Engineer: A phenylalanine, the first of two that end the target chain, stands out at this site. The target is a LexA family transcriptional regulator from Bacteroidales.

Its sequence is: MNKAGVLDRIKSYYGLKNNAKLASFLGVAPTTISSWYARDSFDLDIIYSKCVDISFDWLLTGEGAMLRTNDVSTPEPLPRINQEYKGAPYYNVDFIGGFEFVSNDQTQLPDYYINYPPYNKPGVMWCNLTGHSMEPEISNGDVIALKEVKSPIEYLPAGEIYGIITDDYRTVKRIRPGVQKGFVRLIPANKSPEFCEQEIPVEMIRRIFAVLGSIRKFF

The starting minibinder, 63 residues long, is: MSSLREPSPRLIAKAPRIAYQYARFFPEIPKGQLINPAGKGRPPDLVLYDKDNNLLKWIRIRE

In silico complex, binder last:
């Protein structure tokens, strides 16, 4: 919902017949309202302070309930069976470097925990991913959630993102069945010419991790 | 348009601005992260935490 749509819904809710009434209600000049419509904008500070019934979340995103519940700090409800985890462990290591060592050493302490309920399951681990081969899907330096997979590669969902460990290297790619039986294709997301698809034998793979998702950090 | 597997560039640019407004209006929310699910076209969640890493909110962001 654009900002003009938000203003229209506010007029409707407060029974304000026109922009002049809206301006009076908000304590601003009518030309201010005209400017907001023309620029698809509004002053969030003014709207939130004057519209005491209106949800901040709705004002900012256009999503969810329009009216306040006094519930700014409460997580949005999601269906879940189990929520006792403080989060899955994060290790400040790179998947292509130190992750294998950390994943084998149960005496290693996580740097902290990431609490995201959809991924708060036993066996989930977070770490860093460097490299550009999965851009723009996973950017260099992003944090990824991983869970080791025990099923044979043939039964894994094709075209999903996996981290793999071989004797010689570790990598994150999309994986599809190979042209030859007993092979898989490692497919980069990056379309640049320097990133090429590889086909490798299944027996080369020592460990497989499903990549559940990724984080790009903000402020 | 094919199946979406990652957020659009516009959505990725939008999320930091939303997180900034939350932090400006509610100082107890000093952190925000964008979680991109891997695989089939699930929209990202903007996840908001307090200074002690307690989960405060997650928000499905749309264009």
């Amino acid at each position: 919902m654009n900002k003009a749509g938000v203003l229209d819904r506010i007029k409707s809710y407060y029974g304000l017949k026109n922009n002049a009434k809206l301006a009076s209600f908000l304590g601003v000049a009518p030309t201010t309202i005209s400017s907001w419509y023309a620029r698809d904008s509004f002053d969030l500070d003014i709207i939130y302070s004057k519209c005491v019934d209106i949800s901040f979340d709705w004002l900012l995103t256009g999503e969810g309930a329009m009216l306040r519940t006094n519930d700014v700090s409460t997580p949005e409800p999601l269906p879940r069976i189990n929520q006792e985890y403080k989060g899955a462990p994060y290790y400040n290591v790179d998947f292509i470097g130190g992750f294998e060592f950390v994943s084998n050493d149960q005496t290693q302490l996580p740097d902290y925990y990431i609490n995201y309920p959809p991924y708060n399951k036993p066996g989930v681990m977070w770490c860093n991913l460097t490299g550009h081969s999965m851009e723009p899907e996973i950017s260099n330096g992003d944090v990824i959630a991983l869970k080791e997979v025990k099923s044979p590669i043939e039964y894994l969902p094709a075209g999903e993102i996996y981290g793999i460990i071989t004797d010689d290297y570790r990598t994150v790619k999309r994986i599809r069945p190979g042209v030859q039986k007993g092979f898989v294709r490692l497919i980069p997301a990056n379309k640049s010419p320097e990133f090429c698809e590889q086909e490798i034998p299944v027996e080369m793979i020592r460990r497989i991790f499903a990549v559940l998702g990724s984080i790009r950090k903000f402020f | 348009m094919s199946s979406l597997r990652e957020p659009s560039p516009r959505l990725i640019a939008k999320a930091p601005r939303i997180a900034y407004q939350y932090a400006r209006f509610f100082p107890e929310i000093p952190k925000g992260q964008l979680i991109n699910p891997a695989g089939k076209g699930r929209p990202p969640d903007l996840v908001l935490y307090d200074k002690d890493n307690n989960l405060l909110k997650w928000i499905r962001i749309r264009e």

Analyst: All structures and outcomes here come from computation, with no affinity measured. Each step mutates the binder and is compared with the parent, the best design so far.

Engineer: Ile35 in strand 1 rests against target Tyr116 and Ile215, while Leu56 in strand 3 grazes target Ser73. Any binding benefit from Ile35→Leu with Leu56→Arg?

Analyst: None; the pair is a predicted liability. The variant has no reliable placement on the target. Isoleucine's branching near the backbone may suit the strand better, but either mutation could be responsible.

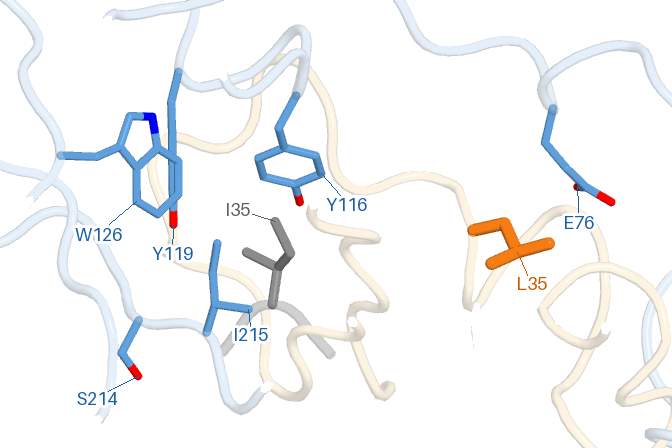
Ile35→Leu near target Tyr116, Trp126 and Ile215, with the old side chain gray, the new one orange and target residues blue. The close-ups each come from a single predicted structure, whose polar contacts are dashed; only those that persist from model to model count as bonds in the text.

Engineer: Loop residue Glu6 sits near the like charge of target Glu137, and Arg60 in strand 3 brushes target Glu63. Do Glu6→Tyr and Arg60→Ala hurt or help?

Analyst: They hurt predicted binding, and the new contacts are uncertain. Removing a repulsion should be useful, so perhaps tyrosine fits poorly or Arg60 matters more than it appears to.

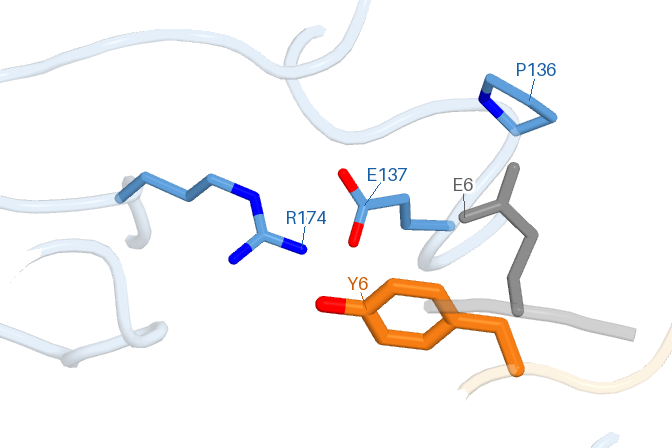
Glu6→Tyr beside target Pro136, Glu137 and Arg174.

Engineer: Loop residue Phe26 meets target Phe56, and Lys57 in strand 3 forms a salt bridge with target Asp57. Do Phe26→Asn and Lys57→Ala cost us anything?

Analyst: Yes, modelled binding is lost, with no dependable pose. Giving up an aromatic contact and a charge pair together is the likely cause.

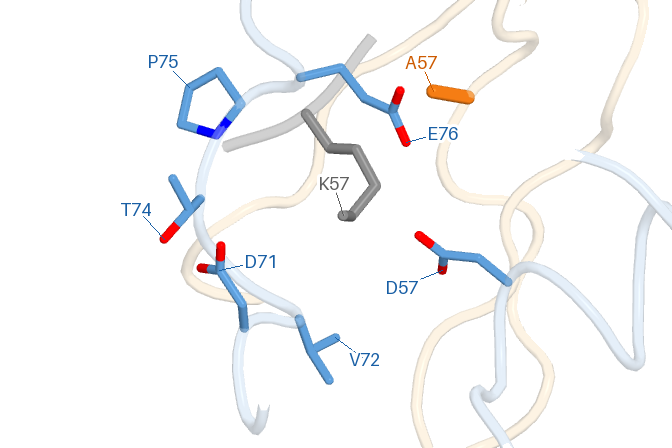
Lys57→Ala with target Asp57, Pro75 and Glu76.

Engineer: Tyr49 in strand 2 hydrogen-bonds to the backbone of target Asn115. Where does Tyr49→Asn land, combined with Lys57→Met at that same salt bridge?

Analyst: Below the parent in the predictions, its position unresolved. Asparagine may be too short for the hydrogen bond, and methionine approximates lysine's length without its charge.

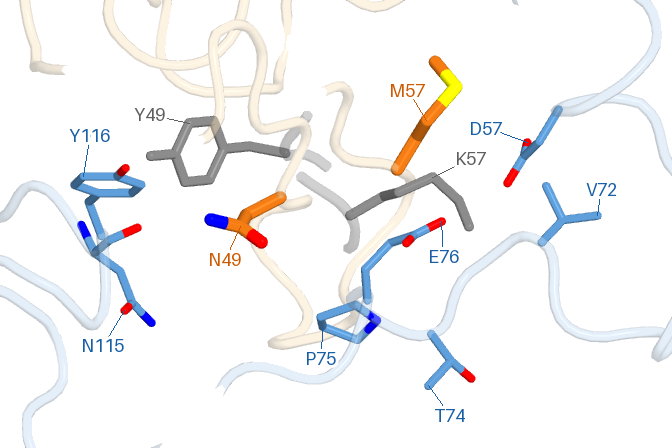
Lys57→Met and Tyr49→Asn with target Asp57, Asn115 and Tyr116.

Engineer: Ile18 in the helix lies against target Leu60 and Thr61, and loop residue Leu55 against target Pro75 and Pro117. Any benefit from Ile18→Tyr and Leu55→Lys?

Analyst: None; binding is expected to weaken. No clear arrangement emerges, though tyrosine could crowd the helix contact and lysine brings charge to a nonpolar surface.

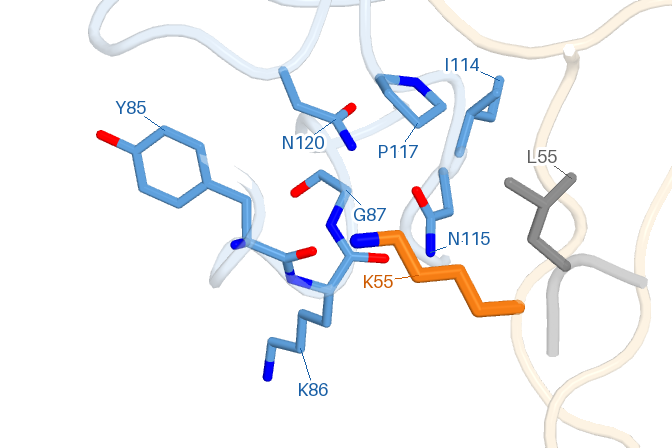
Leu55→Lys near target Ile114, Asn115 and Pro117.

Engineer: Loop residue Leu4 has no steady target contact, and Glu6 faces target Glu137, acid to acid. Do Leu4→Tyr and Glu6→Ala hurt or help?

Analyst: They help predicted binding, and this becomes the parent. Tyr4 nestles against target Glu137, Ile138, Ile161 and Gly213. It hydrogen-bonds to target Ser214 and the Glu137 backbone, and through its own backbone to target Arg174. Ala6 touches Glu137, while binder Ser2 gains hydrogen bonds to target Glu160 and Arg174. The ring probably anchors the loop while alanine relieves repulsion, but their shares cannot be separated.

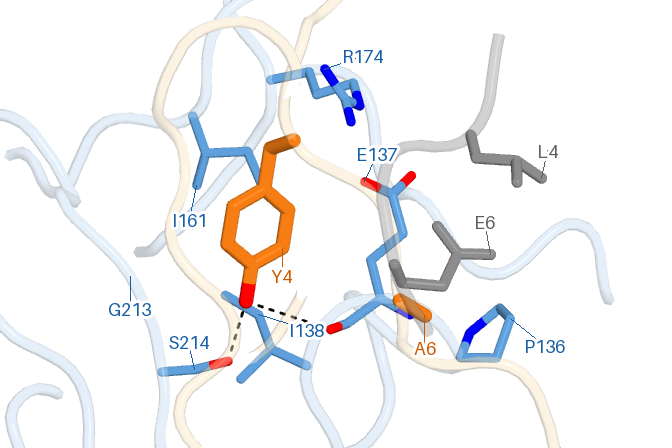
Leu4→Tyr and Glu6→Ala among target Glu137, Ile138, Ile161, Arg174 and Ser214.

Engineer: Phe25 in the helix contacts target Leu44, Asp45, Tyr48 and Phe56, and Lys57 still pairs with target Asp57. Is there a cost to Phe25→Ile and Lys57→Val?

Analyst: Yes, a large predicted loss, without a trustworthy pose. Isoleucine probably cannot cover the ring's broad patch, and valine cannot form a salt bridge.

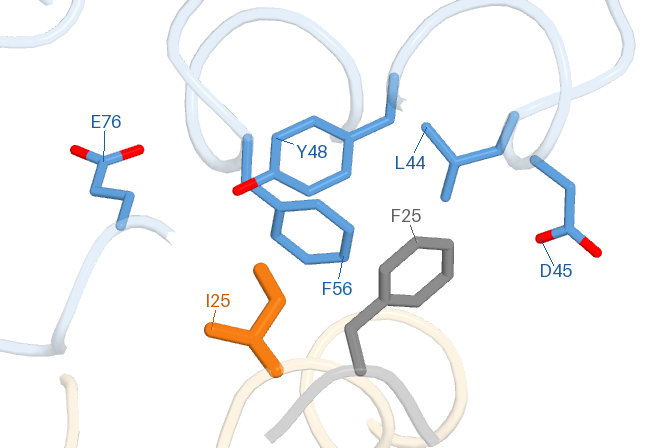
Phe25→Ile with target Leu44, Asp45, Tyr48 and Phe56.

Engineer: Ala15 in the helix sits against target Phe218, and Gly32 in strand 1 skims both Phe218 and Phe219. Where do Ala15→Met and Gly32→Phe put us?

Analyst: Far below the parent, as computed. The geometry is uncertain, but these positions may need to stay small to accommodate the target's last residues.

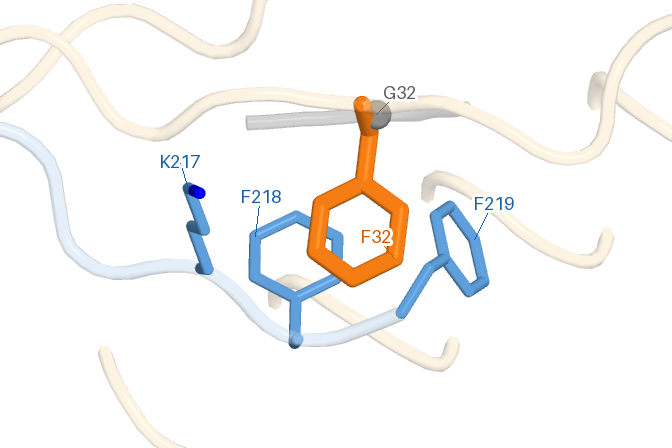
Gly32→Phe beside target Lys217, Phe218 and Phe219.

Engineer: Arg24 in the helix makes a salt bridge to target Asp45, and Tyr49 touches and hydrogen-bonds to target Asn115. Anything gained from Arg24→Lys and Tyr49→Thr?

Analyst: Nothing; they are a serious predicted liability, with no settled interface. Lysine keeps the charge but changes its geometry, and threonine probably falls short of Asn115.

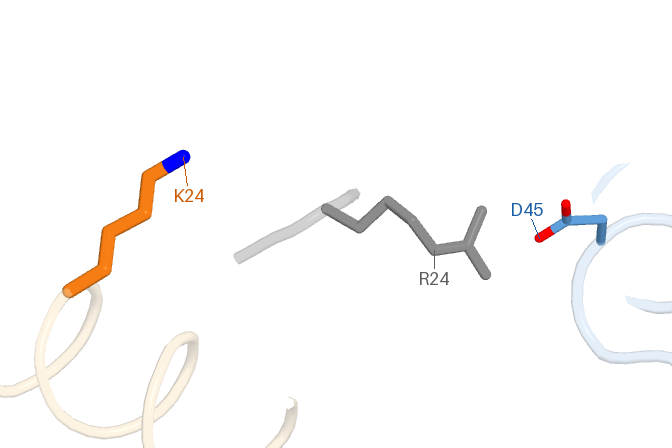
Arg24→Lys with target Asp45.

Engineer: Lys31 in strand 1 just reaches target Phe219, and Val47 in strand 2 leans on target Tyr116. Do Lys31→Leu and Val47→Trp hurt or help?

Analyst: They hurt modelled binding badly. The new contacts are unclear, although tryptophan may be too large for valine's place.

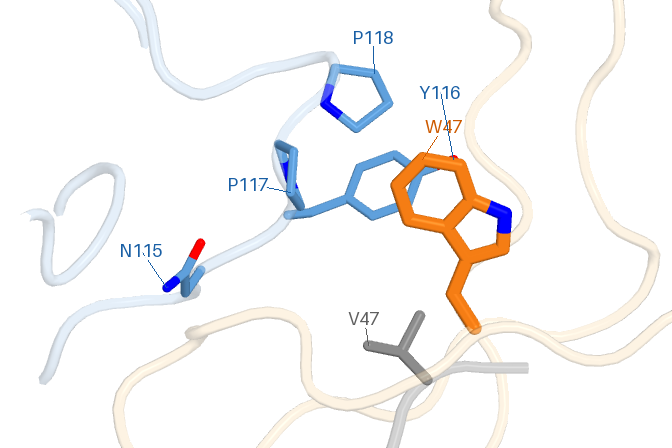
Val47→Trp near target Asn115, Tyr116, Pro117 and Pro118.

Engineer: Tyr22 in the helix contacts target Phe56, Asp57 and Leu60, hydrogen-bonding to the aspartate. Loop residue Arg42 grazes target Tyr116 and Pro118. Do Tyr22→Phe and Arg42→Ser cost anything?

Analyst: Yes, predicted binding drops sharply and the placement becomes doubtful. Phenylalanine lacks the hydroxyl for that hydrogen bond, which may matter, though the arginine could contribute too.

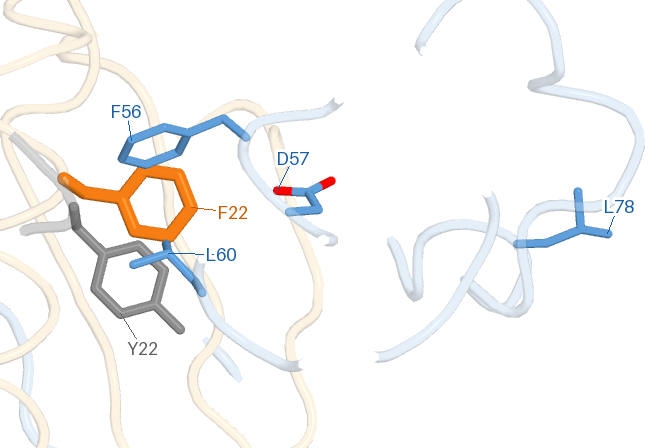
Tyr22→Phe with target Phe56, Asp57 and Leu60.

Engineer: Asn36 in strand 1 pairs backbone to backbone with target Ser214, and Phe25 covers the patch around target Tyr48. Where does Phe25→Lys with Asn36→Leu land?

Analyst: Below the parent in predicted binding, with no convincing pose. Leucine can still make backbone hydrogen bonds, so the lost ring is the simpler explanation, though unproven.

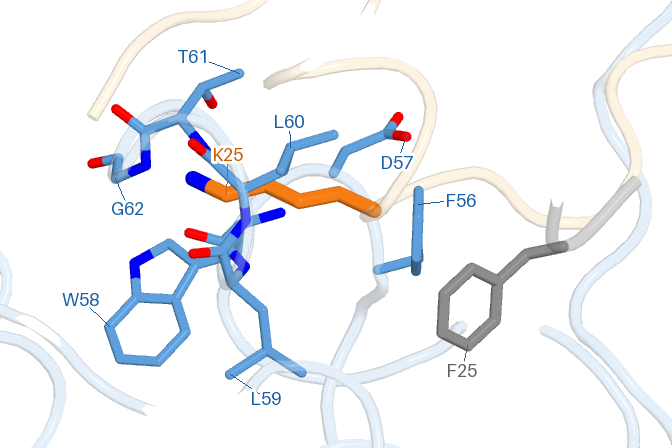
Phe25→Lys with target Phe56, Asp57 and Leu60.

Engineer: Ile12 in the helix lightly touches target Arg216, and Leu55 now rests on target Ile81, Asn115 and Pro117. Any benefit from Ile12→Val and Leu55→Gly?

Analyst: None; expected binding is much weaker and the fit is undetermined. Glycine removes the side chain that makes those contacts and may loosen the loop.

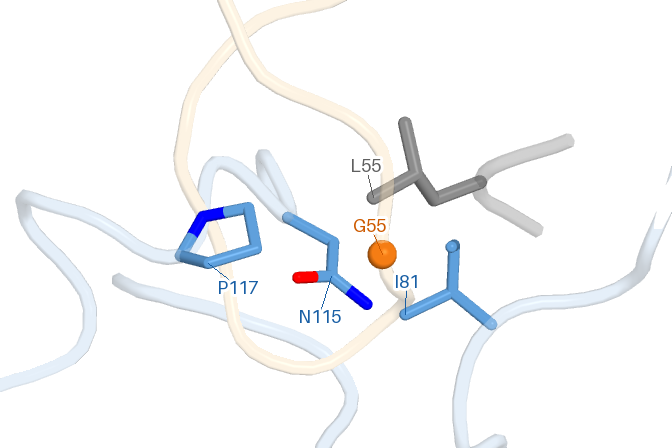
Leu55→Gly with target Ile81, Asn115 and Pro117.

Engineer: Arg24 pairs with target Asp45, while Arg60 scarcely meets target Glu63. Do Arg24→Leu and Arg60→Lys hurt or help?

Analyst: They hurt greatly in the prediction, leaving no reliable contacts to read. Both replacements of Arg24 accompany large losses, suggesting its salt bridge matters, though neither comes alone.

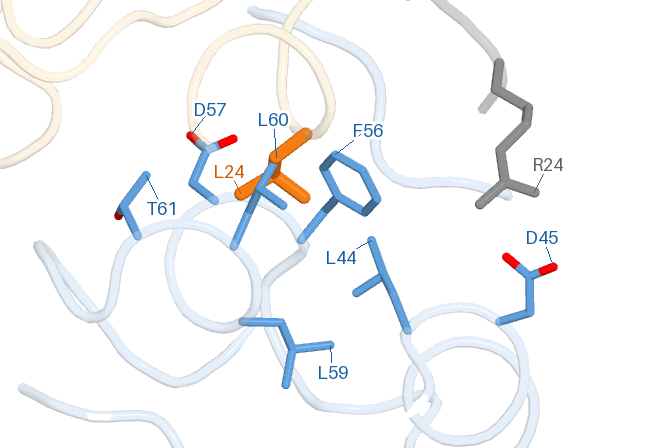
Arg24→Leu near target Leu44, Asp45 and Phe56.

Engineer: Leu34 in strand 1 shares a backbone hydrogen bond with target Arg216 and lies against target Phe218. Leu55 meets target Ile81, Asn115 and Pro117. Any cost to Leu34→Trp and Leu55→Ile?

Analyst: Yes, a heavy computed cost, and the binder has no clear seat. Tryptophan might disrupt the strand pairing, while isoleucine's different branching could alter the loop's fit.

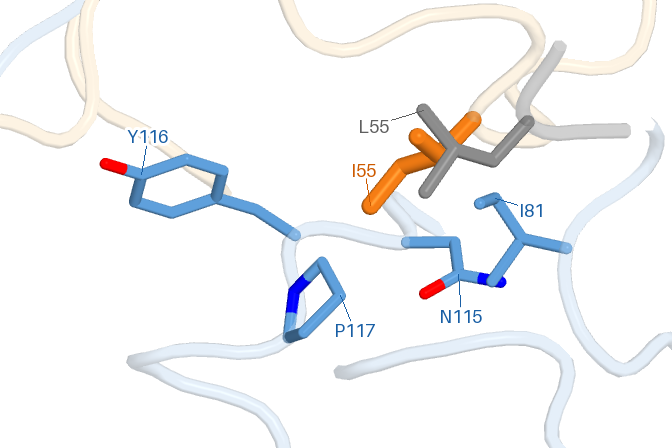
Leu55→Ile beside target Ile81, Asn115 and Pro117.

Engineer: Leu56 now contacts target Leu78. Where does Leu56→Gly land together with Phe25→Lys, at the patch around target Tyr48?

Analyst: Far below the parent, as modelled, with its orientation uncertain. Every variant lacking Phe25 fares worse, consistent with a need for the ring, and glycine may also weaken strand 3.

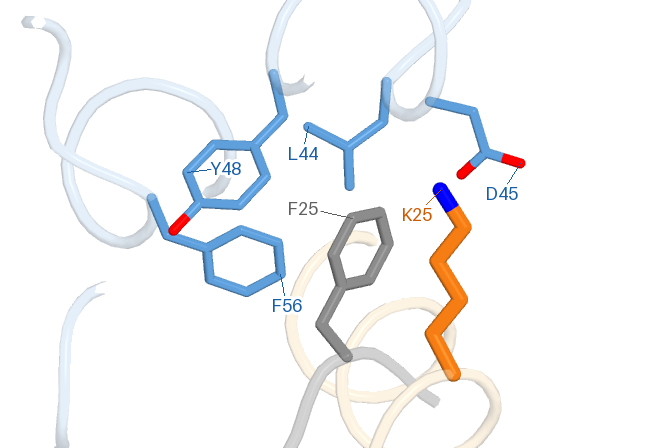
Phe25→Lys among target Leu44, Asp45, Tyr48 and Phe56.

Engineer: Arg42 brushes target Tyr116 and Pro118, and Lys57 bridges to target Asp57. Any benefit from Arg42→Leu and Lys57→Ile?

Analyst: None; they are a major predicted liability, with no firm pose. All four uncharged replacements of Lys57 accompany losses, which points to the salt bridge, although each has a companion mutation.

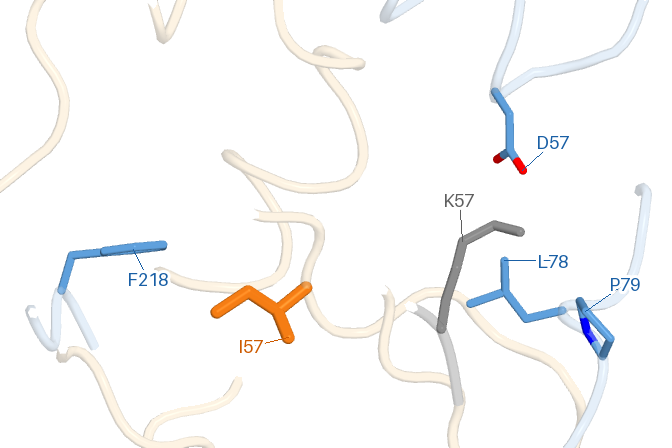
Lys57→Ile near target Asp57, Leu78 and Pro79.

Engineer: Pro16 in the helix rests on target Phe218, and Pro30 in strand 1 grazes target Phe219. Do Pro16→Glu and Pro30→Lys hurt or help?

Analyst: They help predicted binding greatly, and both are kept. Glu16 still rests on Phe218 and Lys30 still only grazes Phe219, so their own contacts don't explain it. Elsewhere, binder Ile12 gains packing against target Phe218, binder Tyr20 hydrogen-bonds to that residue's backbone, and binder Ala23 meets target Phe219. The hydrogen bond from binder Ser2 to target Arg174 is lost, as is the salt bridge from binder Arg62 to target Glu63. Proline restricts the backbone and lacks an amide hydrogen, so replacing it may let the helix, the strand or both settle around the target's end.

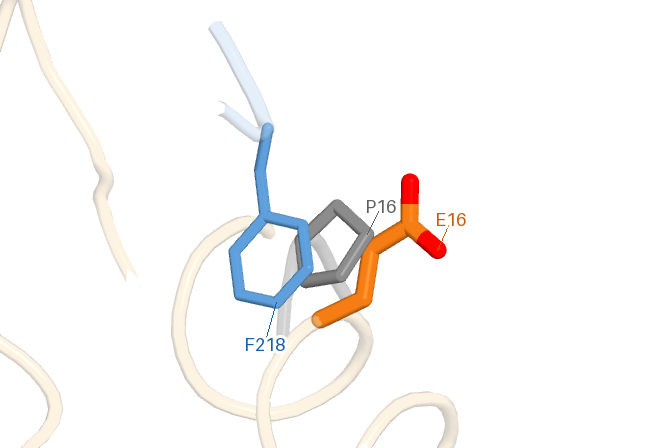
Pro16→Glu beside target Phe218.

Engineer: Which design is best overall?

Analyst: This one, carrying Leu4→Tyr, Glu6→Ala, Pro16→Glu and Pro30→Lys. It ranks far above the start, with a confidently predicted interface.

Its sequence is: MSSYRAPSPRLIAKAERIAYQYARFFPEIKKGQLINPAGKGRPPDLVLYDKDNNLLKWIRIRE

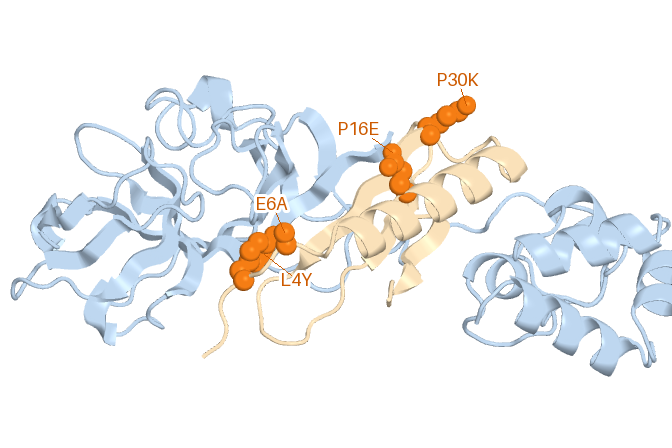
The whole final complex, with the target pale blue, the binder pale orange and side chains that differ from the start as orange spheres.

Engineer: What does this target want from a binder?

Analyst: The predictions favor a strand, binder positions 32 to 36, that pairs with the backbone of the target's last strand. Around target Phe218 and Phe219, they favor nonpolar Ile12 and Leu34, small Ala15, Ala23 and Gly32, and a hydrogen bond from Tyr20.

They also favor aromatic binder anchors: Tyr4 near target Ile138 and Ser214, Tyr22 and Phe25 around target Phe56, and Tyr49 at target Asn115. Binder Arg24 and Lys57 supply positive partners for target Asp45 and Asp57, while small, neutral Ala6 sits by target Glu137. Medium-sized nonpolar side chains at binder positions 35, 47 and 55 cover target Tyr116 and Pro117.

The predictions argue against prolines in the binder's helix and first strand, extra bulk at close contacts, and stripping away the anchoring rings or those two salt bridges. Since the mutations all come in pairs, each preference for a single position remains an inference.